# Designing a minibinder against a Streptomyces SsgA family regulator

The target is an SsgA family sporulation/cell division regulator from Streptomyces.

Target sequence: MSPAVEQPVEESVEQPPGQLVEQPAKARLITDAPQSRPVTVTLRHDGADPGTVRIAFPPEVSADGDEVVWAFARTLLETGLRQPAGDDGDDVQVWPCGRAQTVMEFHSPDGVAVVQFDSAPLRRFLASTYAREERAEGGLVHRA

Starting binder: MKKFNLTEEQIHKYIKKLIEYKARLKKKGISSSEANYLEENIFYEIKDSDEFEKALNKLKKKVGEPVKVKYLFFLNN

The two are predicted to dock like this:
Amino acid sequence: MSPAVEQPVEESVEQPPGQLVEQPAKARLITDAPQSRPVTVTLRHDGADPGTVRIAFPPEVSADGDEVVWAFARTLLETGLRQPAGDDGDDVQVWPCGRAQTVMEFHSPDGVAVVQFDSAPLRRFLASTYAREERAEGGLVHRA
Amino acid sequence: MKKFNLTEEQIHKYIKKLIEYKARLKKKGISSSEANYLEENIFYEIKDSDEFEKALNKLKKKVGEPVKVKYLFFLNN
């Protein structure tokens, strides 16, 4: 008998494939050192939870070696690209830094993770989330 | 076109200074709206390091010395 049982493990089956937006983004982690740490994060948006954006940080900048994901309001990112956004009680603050850069602050009891991004990729990511929603919304109406 | 953009080292330095001044503002009980106004006026309009230094000096005179902040080198889950 041939033992050719090669079945990949599939985890998620409930989400429509066309609603997920994932985009790598180069960033820099601001630290106490004179130089920032370059890091590539993953920007994520799931059309099933349209008001939320997620930023996934890779294991090399994680204290426990696991991916670290921050979730926050899409509107917070959208506003923060134009003017400082977030309240004193919010764990996430977003603000433009000059014409081409955006800063995000992720507050915790242990301190603050400060991450610098180019603004243009963030704008393109947001645009992609809205464009993907528009196509999915049109498809749903067409099916109804 | 360098005069329209800051270098990476300058951006790094000035981001830290503004975050430290925001911490000063929080210690003084200054509202989020006032803190946001200071950030917007300093960063959005400034094109070179001389203008940044002038803006930071004005901020220092207005609100006092910046407050040290713990920057995370590793993120936590």

All structures and outcomes here come from computational prediction rather than measurement.

## 1. I15L, K22R, L72V

On the binder's first helix, I15 contacts target I30, W95, C97, V103 and Q116, and K22 forms a salt bridge with target E105. In the tail, L72 lies along target residues 110–113.

Predicted affinity goes down. R22 keeps the bridge, but L15 loses target C97, V72 loses target D110 and A113, and the pose shifts. Even similar side chains may fit these surfaces less well.

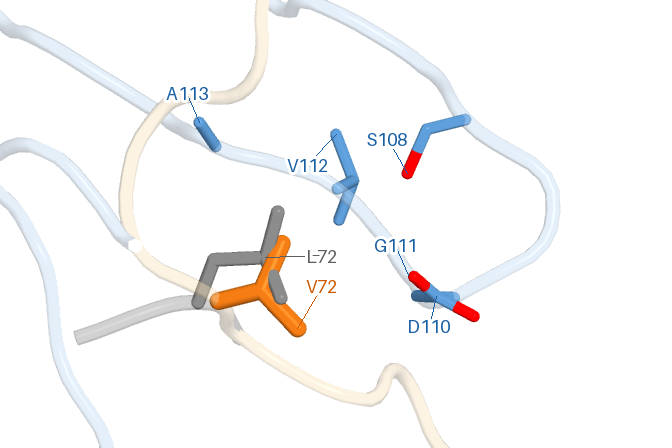
L72V beside target D110, G111, V112 and A113, with the old side chain gray, the new one orange and target residues blue. Dashes in these pictures mark polar contacts in a single prediction; the discussion ignores those that don't recur across predictions.

## 2. E8D, L18G, K22V

In the starting design, first-helix residues E8 and K22 pair with target R28 and E105, while L18 touches target W95.

This mutant is predicted to rank far below the best design so far, and it cannot be placed reliably. Shortening one charged side chain, removing another and introducing helix-destabilizing glycine could all contribute.

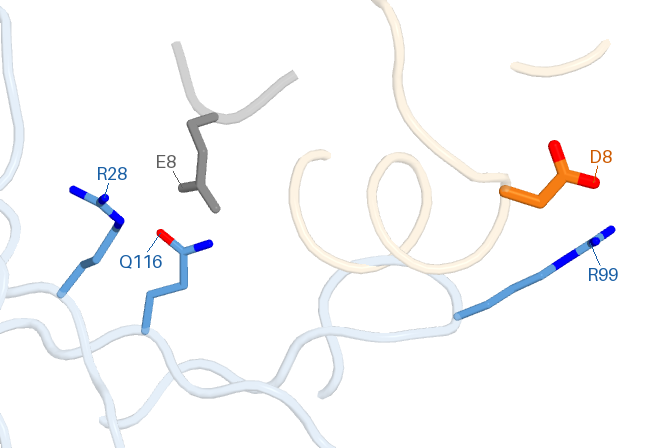
E8D, overlaid on the earlier pose, near target R28.

## 3. E8K, I11L, I30A

Binder E8 pairs with target R28, and I11 grazes target Q116. The binder's own I30, in a loop, has no consistent target contact.

With these substitutions, binding is expected to fall sharply. The pose is uncertain, but lysine facing arginine would plausibly turn attraction into repulsion.

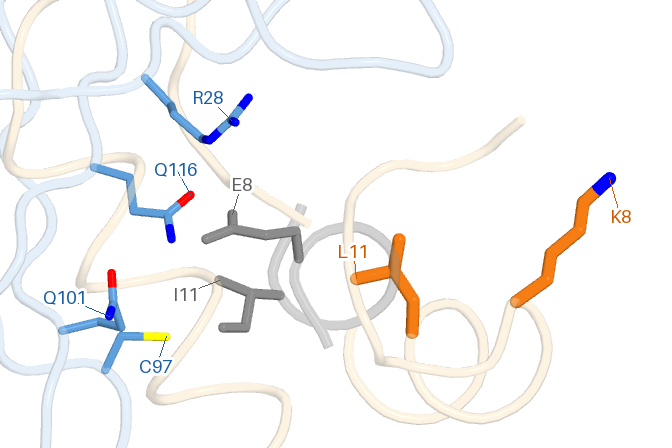
E8K and I11L, overlaid on the earlier pose, near target R28 and Q116.

## 4. I15S, K22R, S31T

Binder I15 covers the largely hydrophobic patch around target W95, K22 pairs with target E105, and loop residue S31 brushes target D88.

Predicted affinity drops. R22 preserves the bridge and T31 makes no stable contact, while S15 reaches only target W95. Small, polar serine probably leaves the patch underfilled.

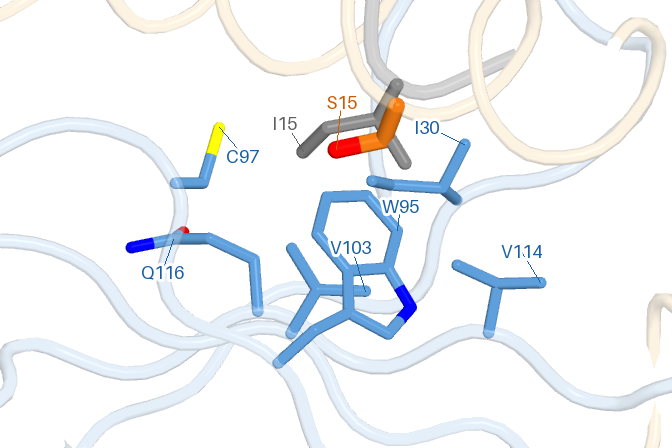
I15S among target I30, W95, C97 and V103.

## 5. E8L, I19D, E39Q

Binder E8 pairs with target R28, I19 contacts target W95, E105 and V114, and E39, on the second helix, rests against target W95.

This mutant is predicted to bind far more weakly than the best design so far. No dependable pose emerges. Possible causes include the missing charge at position 8 and an aspartate placed beside acidic target E105.

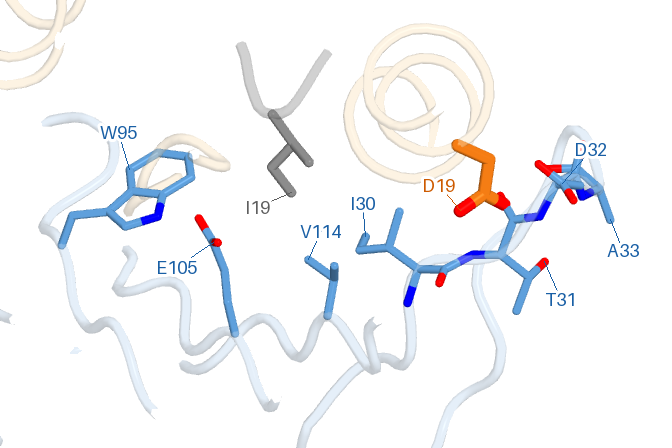
I19D, overlaid on the earlier pose, near target W95, E105 and V114.

## 6. F43W, Y71R

On the second helix, F43 contacts target W95 and C97. In the tail, Y71 lies against target T31, D32 and V114.

These substitutions are expected to weaken binding. W43 loses target C97, and R71 trades the ring's packing for a salt bridge with target D32, which may be poor compensation.

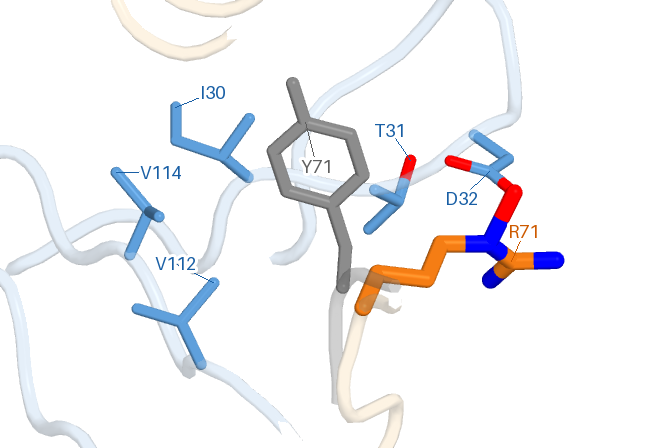
Y71R near target T31, D32 and V114.

## 7. K3E, F74Y

Near the binder's N-terminus, K3 makes no lasting target contact. Tail residue F74 rests on target V61, S62 and A63.

Predicted affinity goes up, and this mutant becomes the best design so far. Y74 keeps the same partners, while E3 contacts target G98 and R99 and hydrogen-bonds to the backbone of target R99 and A100. An acid probably suits this positively charged loop better than lysine, though neither substitution is tested alone.

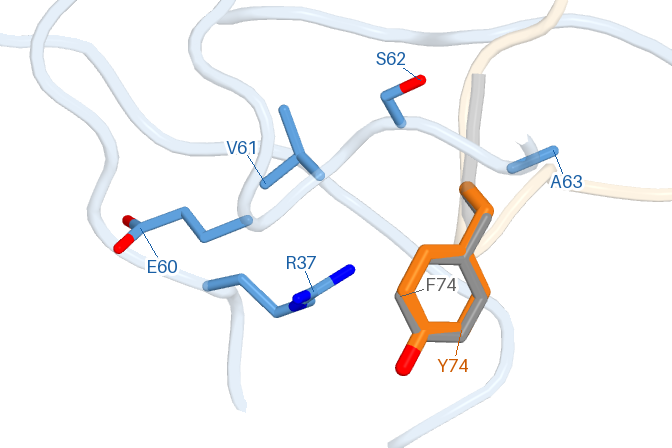
F74Y beside target V61, S62 and A63.

## 8. I15V, Y71F, L72W

In the design carrying K3E and F74Y, I15 touches target I30, W95, C97 and V103. Binder Y71 contacts target T31, D32, V112 and V114, and L72 follows target residues 110–112.

The mutant is predicted to rank far below the best design so far. F71 keeps its partners, but V15 loses target C97, and W72 gives up target D110 and G111 while gaining A113. A poorer fit at 15 or 72 is a plausible cause.

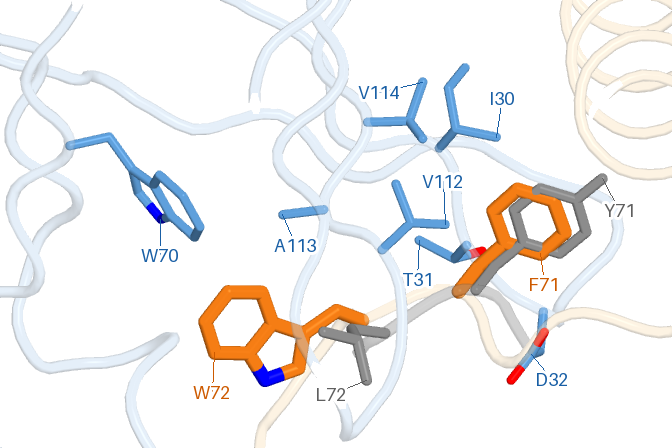
L72W and Y71F near target T31, D32, V112, A113 and V114.

## 9. F4Y, H12N, I19V

Binder F4 touches target C97 and G98. On the first helix, H12 contacts target I30 and hydrogen-bonds to target Q116, while I19 meets target E105 and V114.

Modelled binding goes down. V19 keeps its partners, Y4 exchanges packing for a hydrogen bond to the target G98 backbone, and N12 bonds to the target P34 backbone instead of Q116. The new bonds may not repay what is lost.

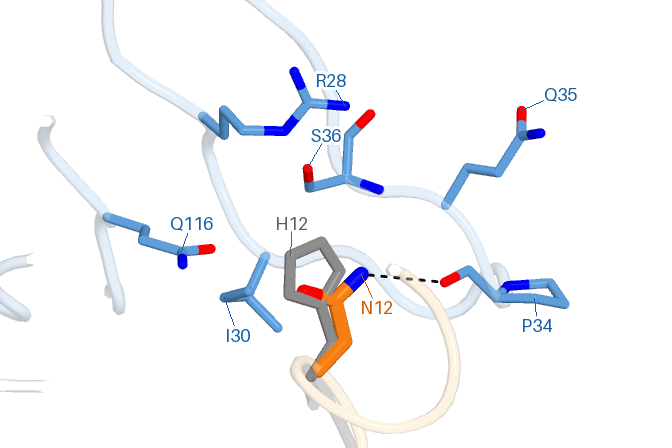
H12N near target I30, P34 and Q116.

## 10. K16Q, Y71D

First-helix K16 touches target I30 and hydrogen-bonds to the target T31 backbone. Binder Y71 spans target T31, D32, V112 and V114.

Predicted affinity falls steeply. Q16 keeps only the hydrogen bond, D71 makes just a backbone bond to target V112, and the pose shifts. Aspartate lacks the ring's surface and may be repelled by target D32.

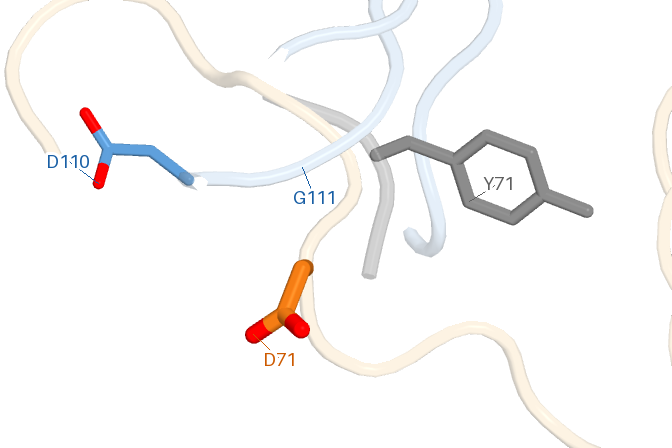
Y71D near target D110 and G111, with the old binder overlaid on the new pose.

## 11. F43N, V69S

Binder F43 sits against target W95 and C97, and tail residue V69 against target V112.

The mutant is predicted to rank below the best design so far. N43 retains target C97 and bonds to the backbone of target P96 and G98, but leaves W95. S69 only skims the target. Both changes sacrifice nonpolar contact, which may explain the decline.

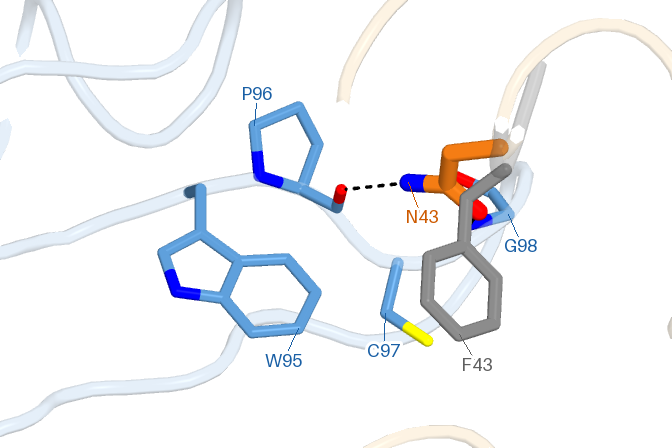
F43N beside target W95, P96, C97 and G98.

## 12. Y71K, N76Y

Binder Y71 bridges target T31, D32, V112 and V114, while N76, near the tail's end, hydrogen-bonds to target D110.

Binding is expected to weaken greatly. K71 lies by target D110 instead, taking over the backbone bond to target V112 from binder K70, and Y76 makes only glancing contacts. Without a ring at 71, the tail may slip out of alignment.

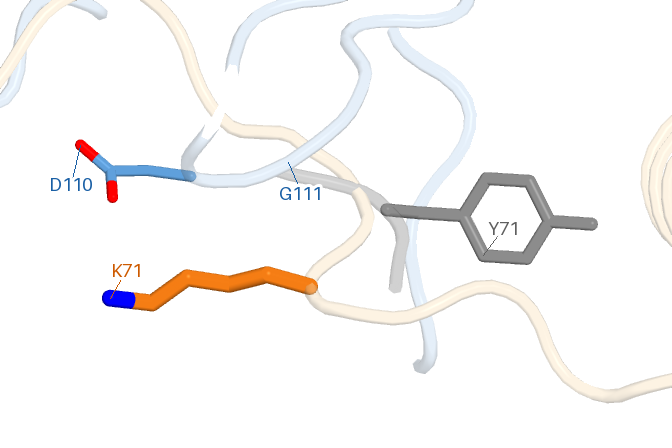
Y71K near target D110 and G111, with the old binder overlaid on the new pose.

## 13. F43L, N76P

Binder F43 contacts target W95 and C97, and N76 bonds to target D110.

Predicted affinity decreases. L43 reaches only target W95, and P76 touches target W70 and S108 but cannot donate a hydrogen bond. Either loss could matter.

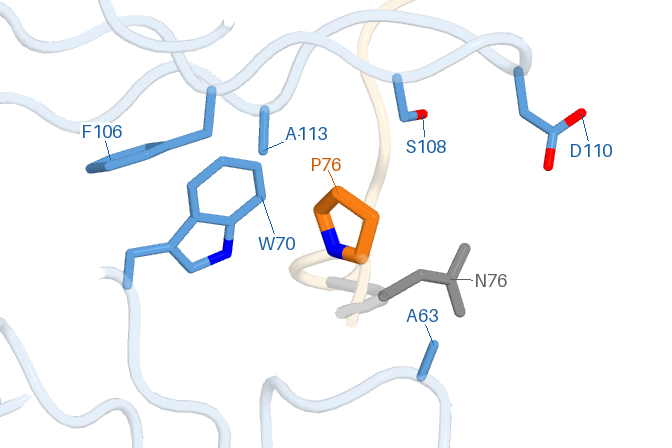
N76P near target W70, S108 and D110.

## 14. F43L, K70S, N77S

Binder F43 covers target W95 and C97. In the tail, K70 bonds backbone to backbone with target V112, and N77 brushes target V68 and V69.

This mutant is predicted to bind less well than the best design so far. S70 preserves the backbone bond and S77 stays peripheral. L43 again misses target C97, making it the main suspect.

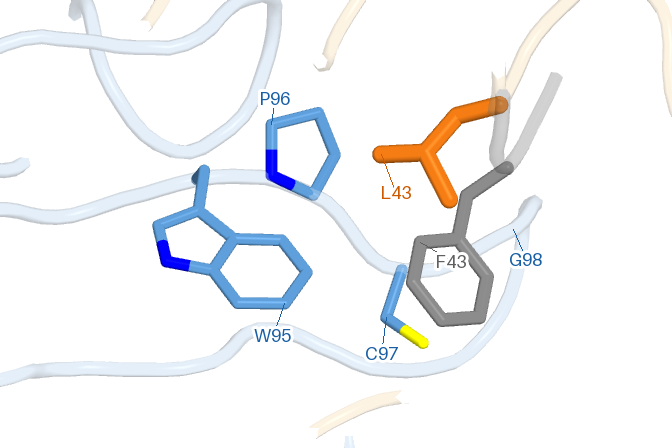
F43L beside target W95 and C97.

## 15. K22A, F73Y

Binder K22 pairs with target E105. Tail residue F73 contacts target T31 and R37, and its backbone hydrogen-bonds to the latter.

These substitutions are expected to reduce binding sharply, and the pose becomes unreliable. Alanine cannot form the salt bridge, but an effect of tyrosine's added hydroxyl cannot be excluded.

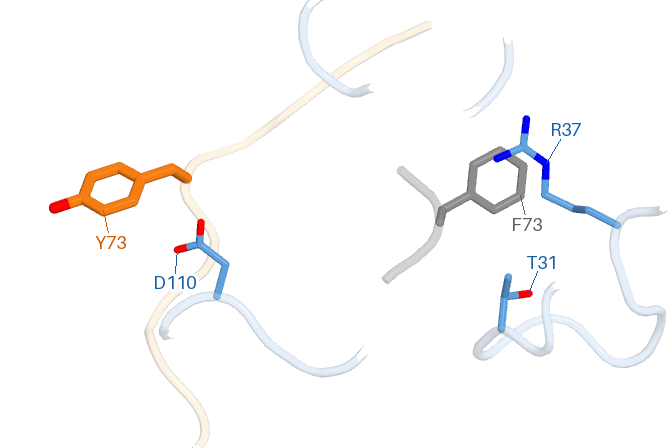
F73Y, overlaid on the earlier pose, near target T31 and R37.

## 16. N36S, E40F, Y71F

On the second helix, N36 touches target P84, and E40 grazes target Q83 and P84. Binder Y71 contacts target T31, D32, V112 and V114.

Predicted affinity rises, making this the best design so far. Binder S36 adds a hydrogen bond to target Q93, F40 rests against target P84 and P96, and F71 keeps its partners while adding backbone bonds to target D32. Aromatic rings stack well on proline, so F40 may help. Credit remains uncertain, especially as Y71F also appears in the unfavorable mutant 8.

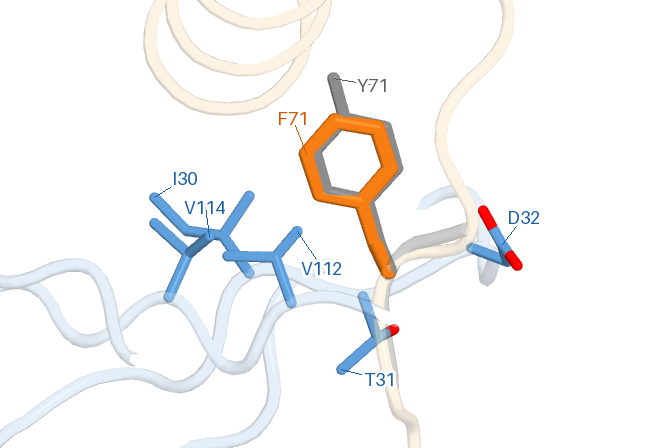
Y71F among target T31, D32, V112 and V114.

## 17. M1Y, I11S, F43Y

In the design from mutant 16, M1 has no regular target contact, I11 skims target Q116, and F43 touches target W95 and C97.

The mutant is predicted to rank below the best design so far. Y1 gains a hydrogen bond to target R28, while S11 and Y43 keep their partners, so these contacts do not explain the result. Farther away, the binder's tail loses contacts with target V61, E67 and W70.

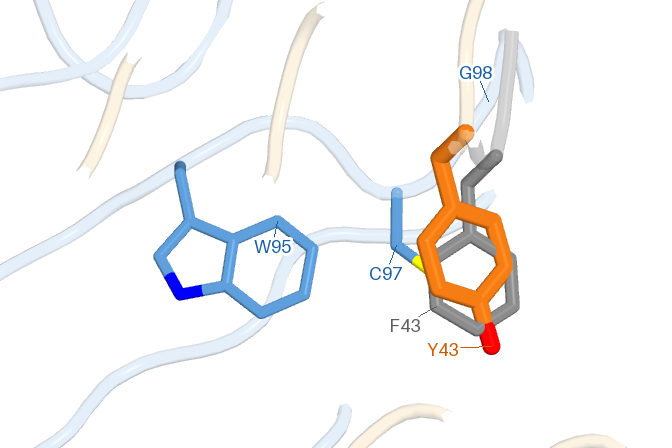
F43Y beside target W95, C97 and G98.

## What this target wants

The overall best design is mutant 16, carrying K3E, N36S, E40F, Y71F and F74Y. It is predicted to bind far better than the start, with a confidently modelled interface.

Final binder: MKEFNLTEEQIHKYIKKLIEYKARLKKKGISSSEASYLEFNIFYEIKDSDEFEKALNKLKKKVGEPVKVKFLFYLNN

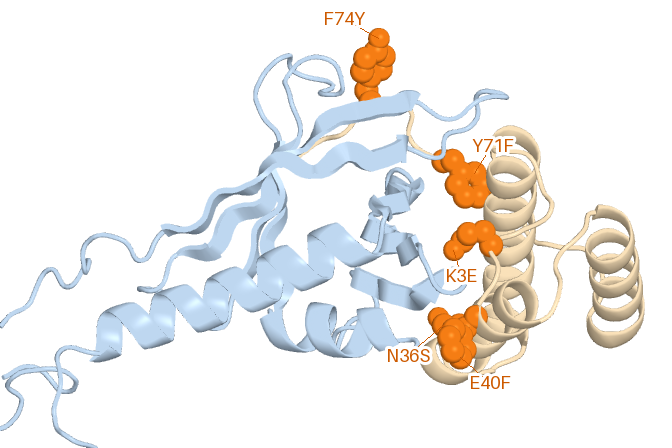
The final complex, with the target pale blue, the binder pale orange and the substituted side chains as orange spheres.

Since substitutions always come in groups, each preference below is an inference.

On the helices, the predictions favor hydrophobic coverage: isoleucine at 15 and phenylalanine at 43 against target W95 and C97, isoleucine at 19 against target V114, and phenylalanine at 40 against target P84 and P96. Around this core, they favor glutamate at 3 near target R99, glutamate at 8 facing target R28, lysine at 22 facing target E105, and serine at 36 beside target Q93.

In the tail, they favor an aromatic ring at 71, leucine at 72, and backbone hydrogen bonds to target D32, V61, A63 and V112. Binder L75, never varied, sits among hydrophobic target L29, F57, V61, V68 and W70.

The predictions discourage charge at 71, an acid at 19, and disrupting the salt bridges at 8 and 22. They also discourage trading nonpolar packing for polar bonds, and every mutant that alters I15 or F43, however conservatively, ranks lower.